User: The target is 2-oxo-4-hydroxy-4-carboxy-5-ureidoimidazoline decarboxylase from the Terrabacteria group, possibly a single domain: MPPTLEELFEGSTPLARRLAREGPYSSQHALIDRARVLVDALTEEEKIATLNAHPRIGEDPHRMSVRSRAEQGQEDALPELARLNAEYEDRFGFRFVVFVNRRPKSEIAAVLRQRLNRTRAEELEAGLRAIVDIAEDRSRG

The starting minibinder is: MSERERIEEYYRALYRLIAELRGISEEEAERIVEEASENEDSFEALLEELIREAEAAGDAEALRAARRAYWRFRYGN

Backbone model:
Amino acid sequence: MPPTLEELFEGSTPLARRLAREGPYSSQHALIDRARVLVDALTEEEKIATLNAHPRIGEDPHRMSVRSRAEQGQEDALPELARLNAEYEDRFGFRFVVFVNRRPKSEIAAVLRQRLNRTRAEELEAGLRAIVDIAEDRSRG
Amino acid sequence: MSERERIEEYYRALYRLIAELRGISEEEAERIVEEASENEDSFEALLEELIREAEAAGDAEALRAARRAYWRFRYGN
């Protein structure tokens, strides 16, 4: 049973609502293709609301257990991610979103540090692209 | 909501899901989760299994819960 639009896109976000109005779609692939186009048509306020629906990277509940933290060797990255998320949001006015794709949190922290040096326009585009990439991955599995 | 509270809520939902899908107590579900939590691979395997179990049961609410637990783990969000 395929995921709903709200499951793919973290709720009834502006992007999800626009996609719902244009449905139905012939396939999940067609839906994702349309989402990639629609992100460019959103107003800035809609883009920000769509980004802010995603939880912050590093709020992974498994990595906060005592046993899990000890085994993974990633515990030092979690406090750094929290600081970097706050800095990103302060600088750009929206949440950092990245398609993690099983990468360790230390690698994601390095990505976030690099992206702090980019323009707001670049980051708005990168975040929305990541949202669709995450939705695409959710649709296949 | 504090980070600790979010983690507690996640695990309570996970125990309830397992108990319902497998017809066991939440106390036994907690032991299953604790054992799986020894490493990421076993925890991920448990979550994937729960998705398959919910699909096989045809239980849409359980399937949504299992998917959300997995996506929270896999994507960090």
């Amino acid at each position: 049973m395929p995921p709903t639009l709200e499951e793919l896109f973290e709720g009834s976000t502006p992007l999800a609502r626009r996609l719902a109005r244009e449905g139905p779609y012939s396939s999940q692939h067609a839906l994702i293709d349309r989402a990639r186009v629609l992100v460019d048509a959103l107003t800035e306020e809609e883009k920000i609301a769509t980004l802010n629906a995603h939880p912050r990277i590093g709020e992974d509940p498994h990595r906060m257990s005592v046993r899990s933290r000890a085994e993974q060797g990633q515990e030092d990255a979690l406090p750094e991610l929290a600081r970097l998320n706050a800095e990103y949001e302060d600088r750009f006015g929206f949440r950092f979103v990245v398609f993690v794709n099983r990468r360790p949190k230390s690698e994601i922290a390095a990505v976030l540090r690099q992206r702090l040096n980019r323009t707001r326009a670049e980051e708005l585009e990168a975040g929305l692209r990541a949202i669709v990439d995450i939705a695409e991955d959710r649709s296949r599995g | 909501m504090s980070e600790r509270e979010r983690i507690e809520e996640y695990y309570r939902a996970l125990y309830r899901l397992i108990a319902e899908l497998r017809g066991i107590s939440e106390e036994e579900a907690e032991r299953i989760v604790e054992e799986a939590s020894e490493n990421e691979d076993s925890f991920e395997a448990l979550l994937e299994e729960l998705i398959r179990e919910a699909e096989a049961a045809g239980d849409a609410e359980a399937l949504r819960a299992a998917r959300r637990a997995y996506w929270r783990f896999r994507y960090g969000n």

Where is the site?

Model: It spans the target's His54–Ser65 and Phe96–Arg102 loops, its N-terminus and neighboring helices. All structures and binding outcomes here are computed predictions, not assay results.

User: What does Y75K/G76V do, in the binder's helix 4 and following loop?

Model: The starting design has no reliable pose, so neither residue has known contacts. This design is predicted to bind worse, and its placement is also uncertain.

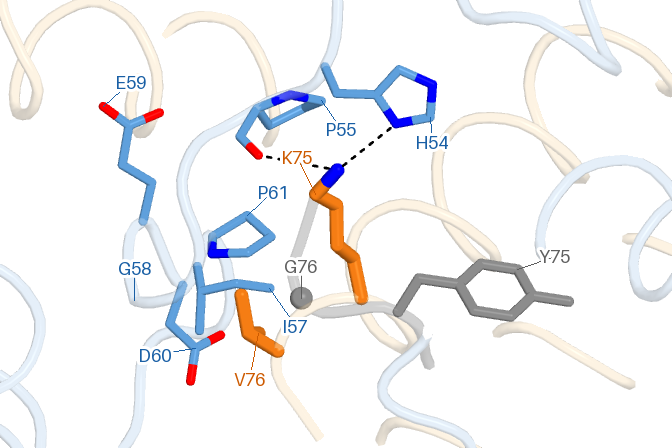
Y75K/G76V near target Pro55, Glu59 and Asp60, with old side chains gray, new ones orange and target residues blue. Each close-up shows one of several predicted models, with close polar atoms joined by dashes; the text counts only contacts that most of the models share.

User: And R67F/Y70Q, in helix 4?

Model: Again the old contacts are unknown. It is a poorer predicted binder, with no dependable pose to explain why.

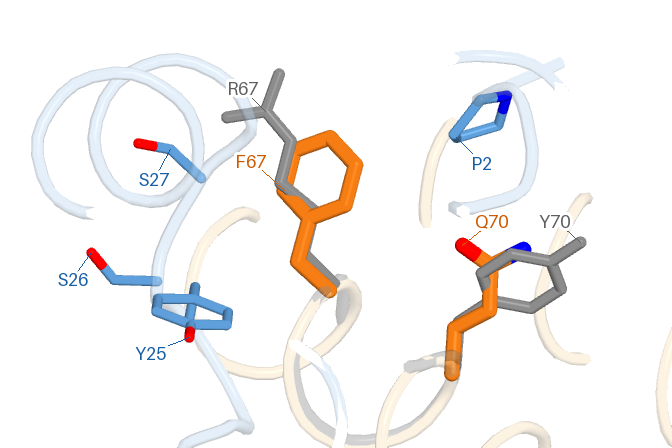
R67F/Y70Q near target Pro2 and Tyr25, with the old binder laid onto the new pose.

User: What about F43N/W71E/R74W, in helices 3 and 4?

Model: None has an established partner. Together the changes are predicted to be deleterious, and the pose stays unresolved.

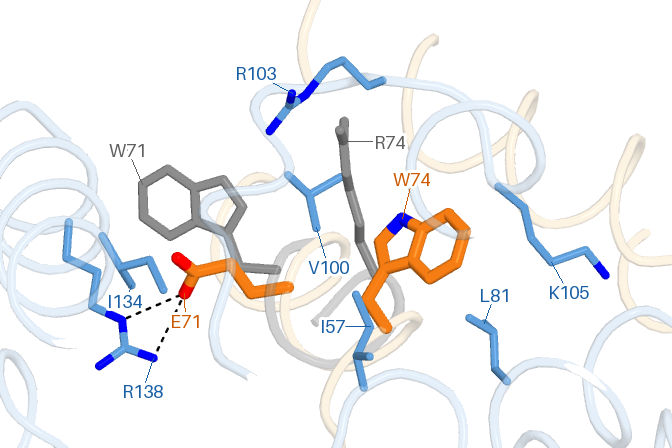
W71E and R74W near target Val100, Ile134 and Arg138, with the old binder laid onto the new pose.

User: R6K/E38R/F73N, across helices 1, 2 and 4?

Model: These also lack assignable contacts. The set is predicted to be neutral and still gives no trustworthy pose, so the starting design remains the parent sequence.

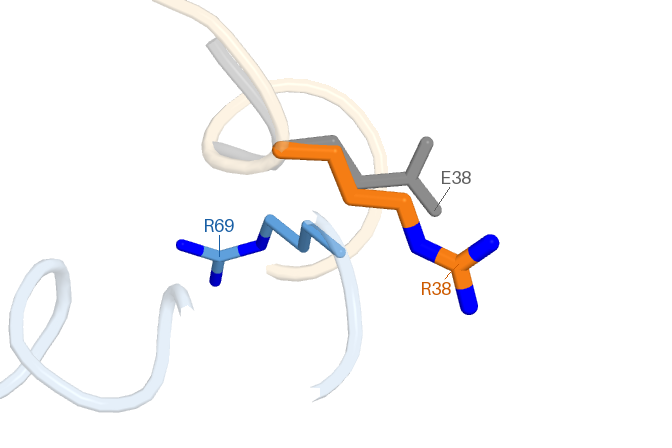
E38R near target Arg69, with the old binder laid onto the new pose.

User: Y10F/Y75W, in helices 1 and 4?

Model: Neither tyrosine has a known partner. This design is predicted to bind better and becomes the parent sequence. A defined pose appears, with Phe10 against target Pro61 and Trp75 against target Val100. More hydrophobic rings may suit these nonpolar spots, though neither change can be credited alone.

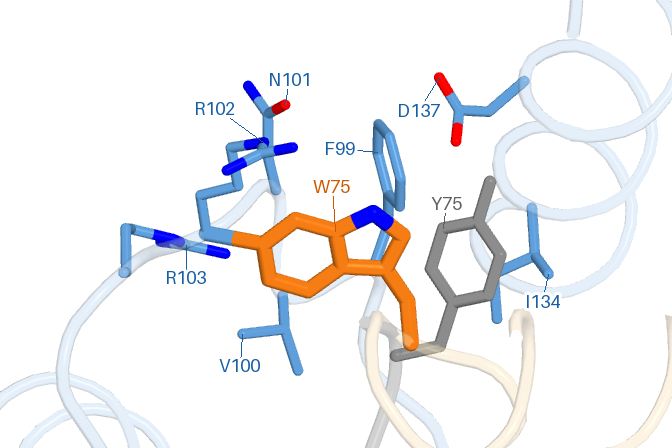
Y75W near target Phe99, Val100 and Ile134.

User: How does E34N/F43Q fare?

Model: Glu34, in helix 2, has no lasting target contact, while Phe43 rests on target His62. The design is a far poorer predicted binder and loses its defined pose, plausibly because glutamine cannot replace that ring packing.

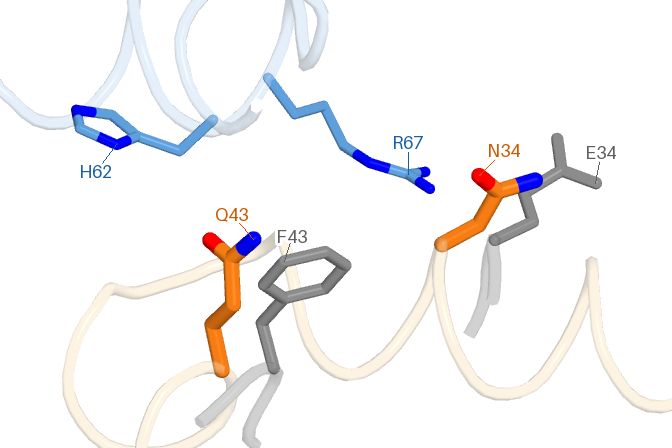
E34N/F43Q near target His62 and Arg67.

User: R6M/I7W/E55P, in helices 1 and 3?

Model: Arg6 forms a salt bridge with target Glu59, Ile7 packs against target Pro61 and Met64, and Glu55 grazes target Met1. The combination is predicted to be strongly deleterious, leaving no reliable pose. Lost charge, tryptophan's bulk or a helix-breaking proline could each contribute.

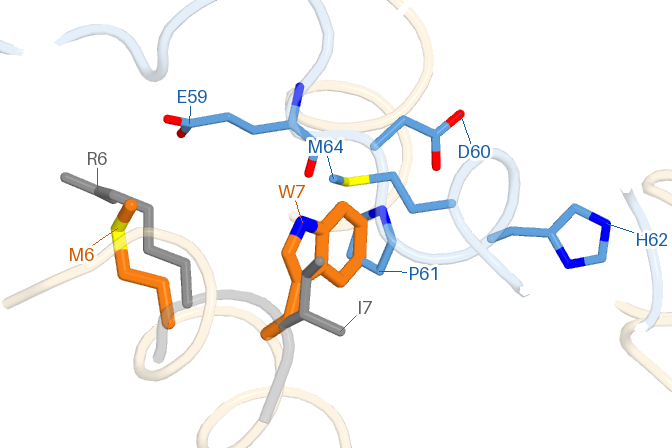
R6M and I7W near target Glu59, Pro61 and Met64, with the variant laid onto the earlier pose.

User: R67W/W75N?

Model: Arg67 contacts the target's Met1 backbone, Pro3 and, through a salt bridge, Glu7. Trp75 lies on target Val100. This design is predicted to bind much worse, and its placement becomes uncertain. Removing both a charge pair and a large packing surface probably weakens helix 4's hold.

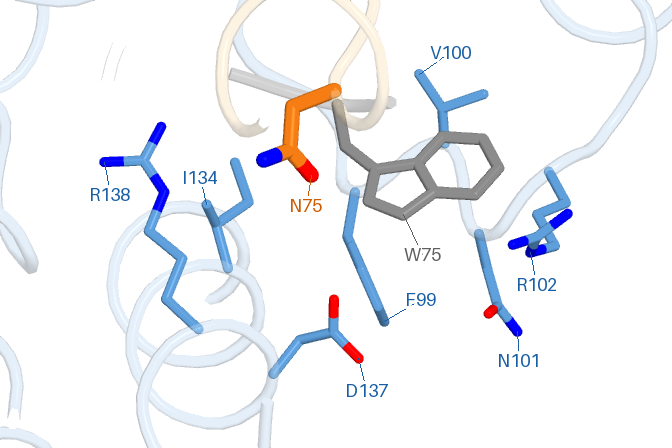
W75N near target Val100 and Ile134, with the variant laid onto the earlier pose.

User: W71Y/F73I/W75Y, all in helix 4?

Model: On the target, Trp71 touches Pro3, Glu7 and Arg138, Phe73 touches His62, and Trp75 touches Val100. The result is a far better predicted binder and the new parent sequence.

The pose shifts. Tyr71 keeps target Glu7 and Arg138, and Ile73 meets target Pro61. The restored Tyr75 packs against target Phe99, Ile134, Asp137 and Arg138, also hydrogen-bonding to Asp137. Elsewhere, binder Tyr11 and Tyr15 gain contacts with target Arg63, and binder Glu40 with target Gln74, while helix 1 leaves target Met64. Smaller side chains may let helix 4 settle better. Tyr75 alone is insufficient, since the starting design has it too.

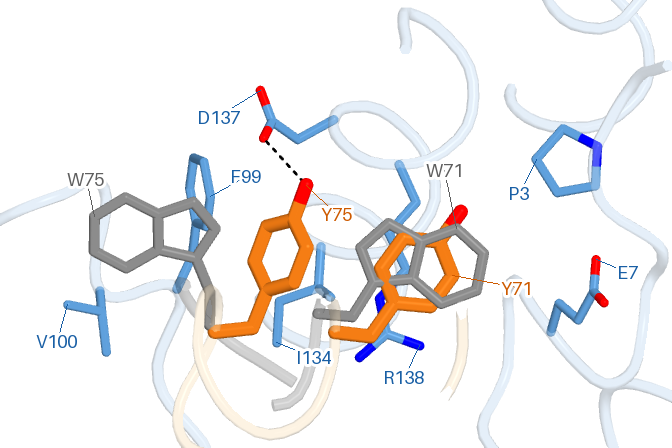
W71Y and W75Y near target Glu7, Phe99, Asp137 and Arg138.

User: R6I/E44Y, in helices 1 and 3?

Model: Arg6 now only brushes target Glu59, while Glu44 pairs with target Arg102. These changes are predicted to be strongly deleterious. Ile6 reaches target Pro61, but Tyr44 hardly meets Arg102, and binder Tyr11 loses target Pro61 and Arg63. The lost salt bridge and Tyr11 contacts likely outweigh helix 1's new packing.

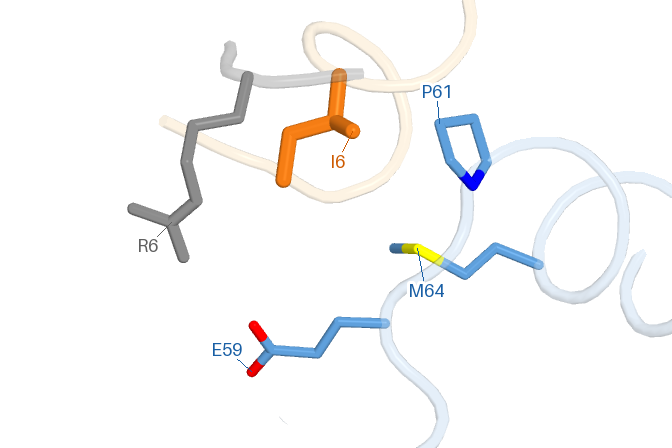
R6I near target Glu59, Pro61 and Met64.

User: E3A/A65V, in helices 1 and 4?

Model: Glu3 skims target Glu59, and Ala65 has no stable target contact. The pair is predicted to be neutral, so the parent sequence stays. Neither new residue engages the target. Hydrogen bonds from binder Tyr15 to target Arg63 and binder Glu40 to target Gln74 disappear, suggesting they are dispensable.

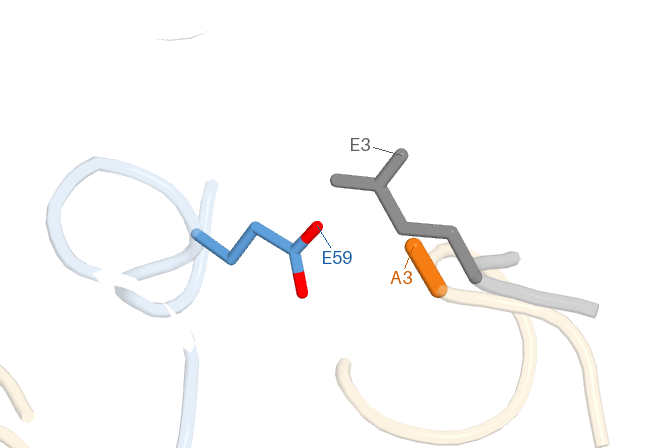
E3A near target Glu59.

User: R74A/N77L, at the binder's C-terminus?

Model: Arg74 forms a salt bridge with target Asp137 and lies against target Arg102 despite their like charges. Asn77 packs against target Ile57 and Val97 and hydrogen-bonds with target His54 and the Val98 backbone. The design is predicted to bind far worse, with no credible pose. Alanine cannot pair with Asp137, and leucine's side chain cannot hydrogen-bond, so either may be responsible.

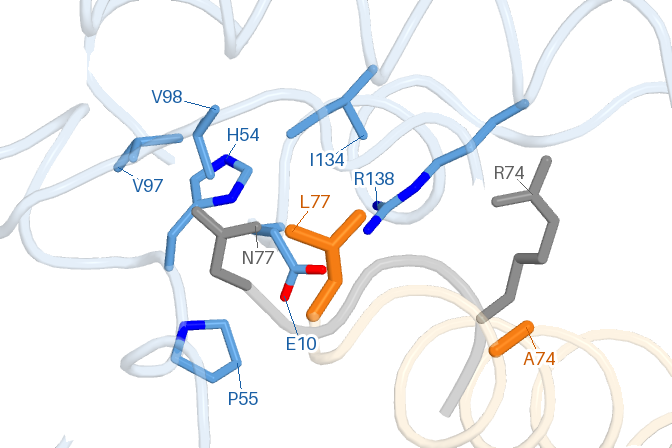
R74A/N77L near target His54, Val97 and Val98, with the variant laid onto the earlier pose.

User: Y11H/E48K, in helices 1 and 3?

Model: Tyr11 packs against target Pro61 and Arg63 and hydrogen-bonds to their backbones, whereas Glu48 is marginally in touch with target Arg102. This is a much poorer predicted binder. The pose moves, His11 only grazes target His62 and Ser65, and Lys48 has no lasting partner. Histidine may be too short to reach those backbones, and lysine may be repelled by Arg102.

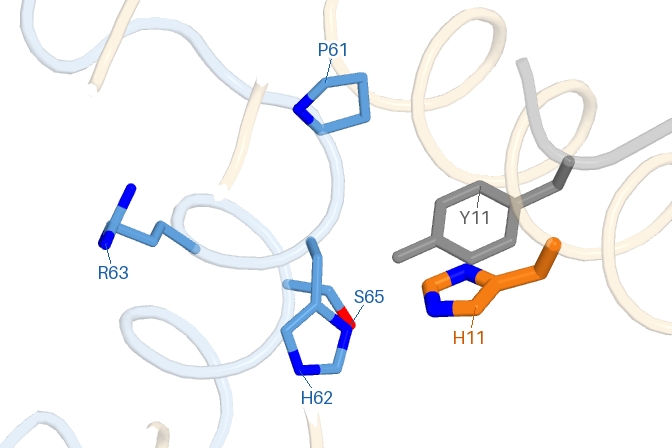
Y11H near target Pro61, His62 and Arg63.

User: R4E/I51V, also in helices 1 and 3?

Model: Neither residue consistently touches the target. The changes are predicted to be beneficial, and this becomes the parent sequence. Glu4 and Val51 also stay off the interface, although binder Glu38 gains a backbone hydrogen bond to target Gln72. The contacts do not explain how the changes help.

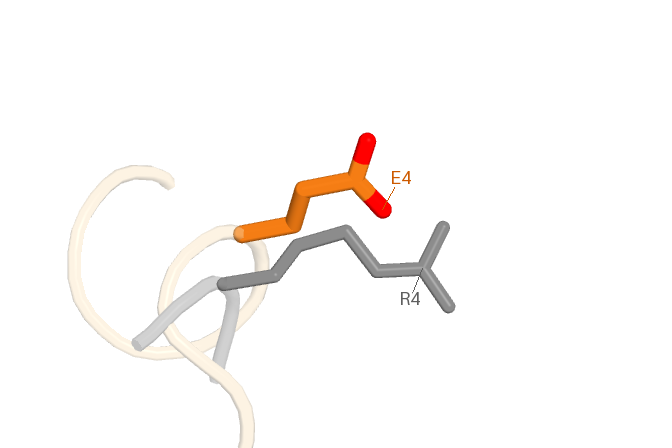
R4E, with no target residue close enough to draw.

User: Y11F/F43M?

Model: Tyr11 still holds target Pro61 and Arg63, and Phe43 sits on target His62. The design is predicted to bind much worse. Met43 keeps His62, but Phe11 lies on target Ser65 instead, and binder Glu38 loses its hydrogen bonds to target Ser68 and Gln72. As with histidine, the missing hydroxyl is a likely cause, though neither design changes Tyr11 alone.

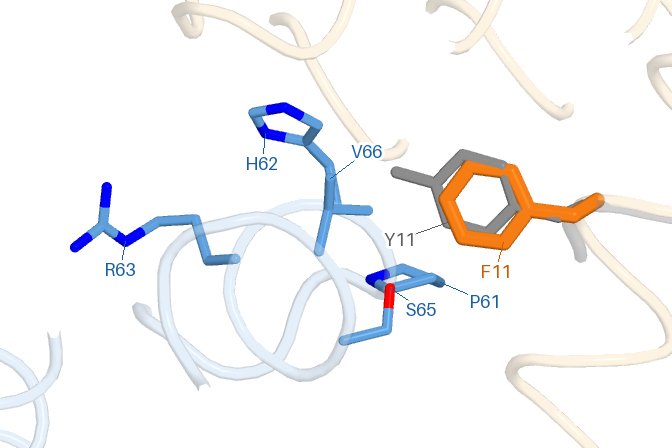
Y11F near target Pro61, Arg63 and Ser65.

User: N39I/R72K, in a loop and helix 4?

Model: Asn39 lightly touches target Met64 and Gln72. Arg72 contacts the target's Pro55, Pro61, Glu59 backbone and, through a salt bridge, Asp60. The pair is predicted to be strongly deleterious. Ile39 has no stable partner, Lys72 keeps only Pro61, and binder Glu40 loses its salt bridge to target Lys105. Lysine retains the charge but probably cannot match arginine's reach and multiple hydrogen-bond donors.

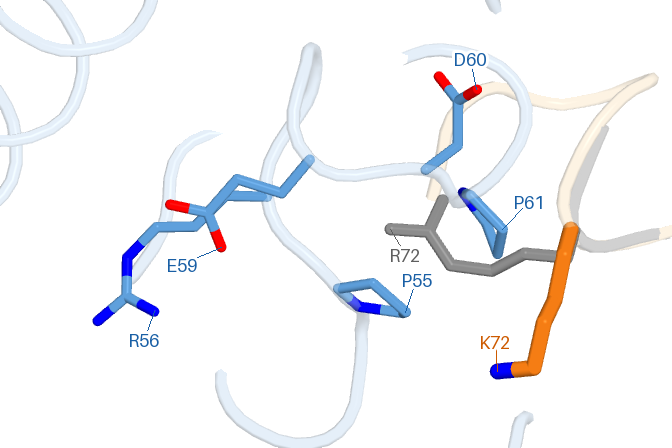
R72K near target Pro55, Glu59, Asp60 and Pro61.

User: Which design is best overall?

Model: The one carrying R4E/Y10F/I51V/W71Y/F73I is a far better predicted binder than the start, with a confidently modelled interface: MSEEERIEEFYRALYRLIAELRGISEEEAERIVEEASENEDSFEALLEELVREAEAAGDAEALRAARRAYYRIRYGN

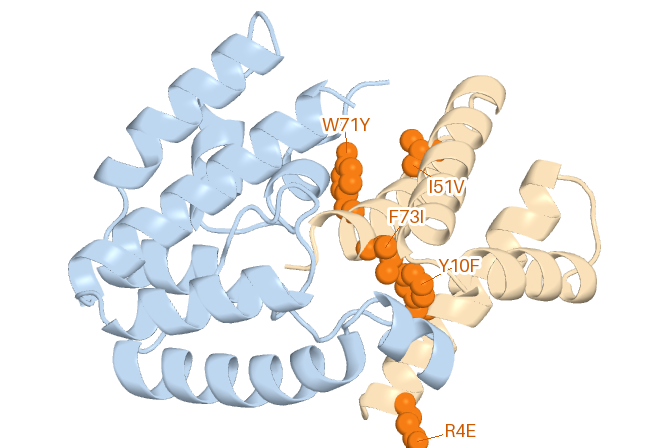
The final complex, with the target pale blue, the binder pale orange and side chains that differ from the start as orange spheres.

User: What does this target want from a binder?

Model: The predictions favor nonpolar packing around target Pro61 and His62, supplied by binder Ile7, Phe10, Phe43 and Ile73. That loop also favors hydrogen-bond donors with reach: Tyr11 for its backbone and Arg72 for Asp60. Near target Asp137 and Arg138, the best design uses tyrosines at 71 and 75.

Charge pairs link binder Glu40, Glu44, Arg67 and Arg74 to target Lys105, Arg102, Glu7 and Asp137, respectively. Binder Glu38 and Asn77 add hydrogen bonds.

Since changes come in groups, individual roles remain inferences. Still, the predictions argue against removing those charges, putting small polar residues at 43 or 75, or making even the conservative-looking changes Y11F and R72K.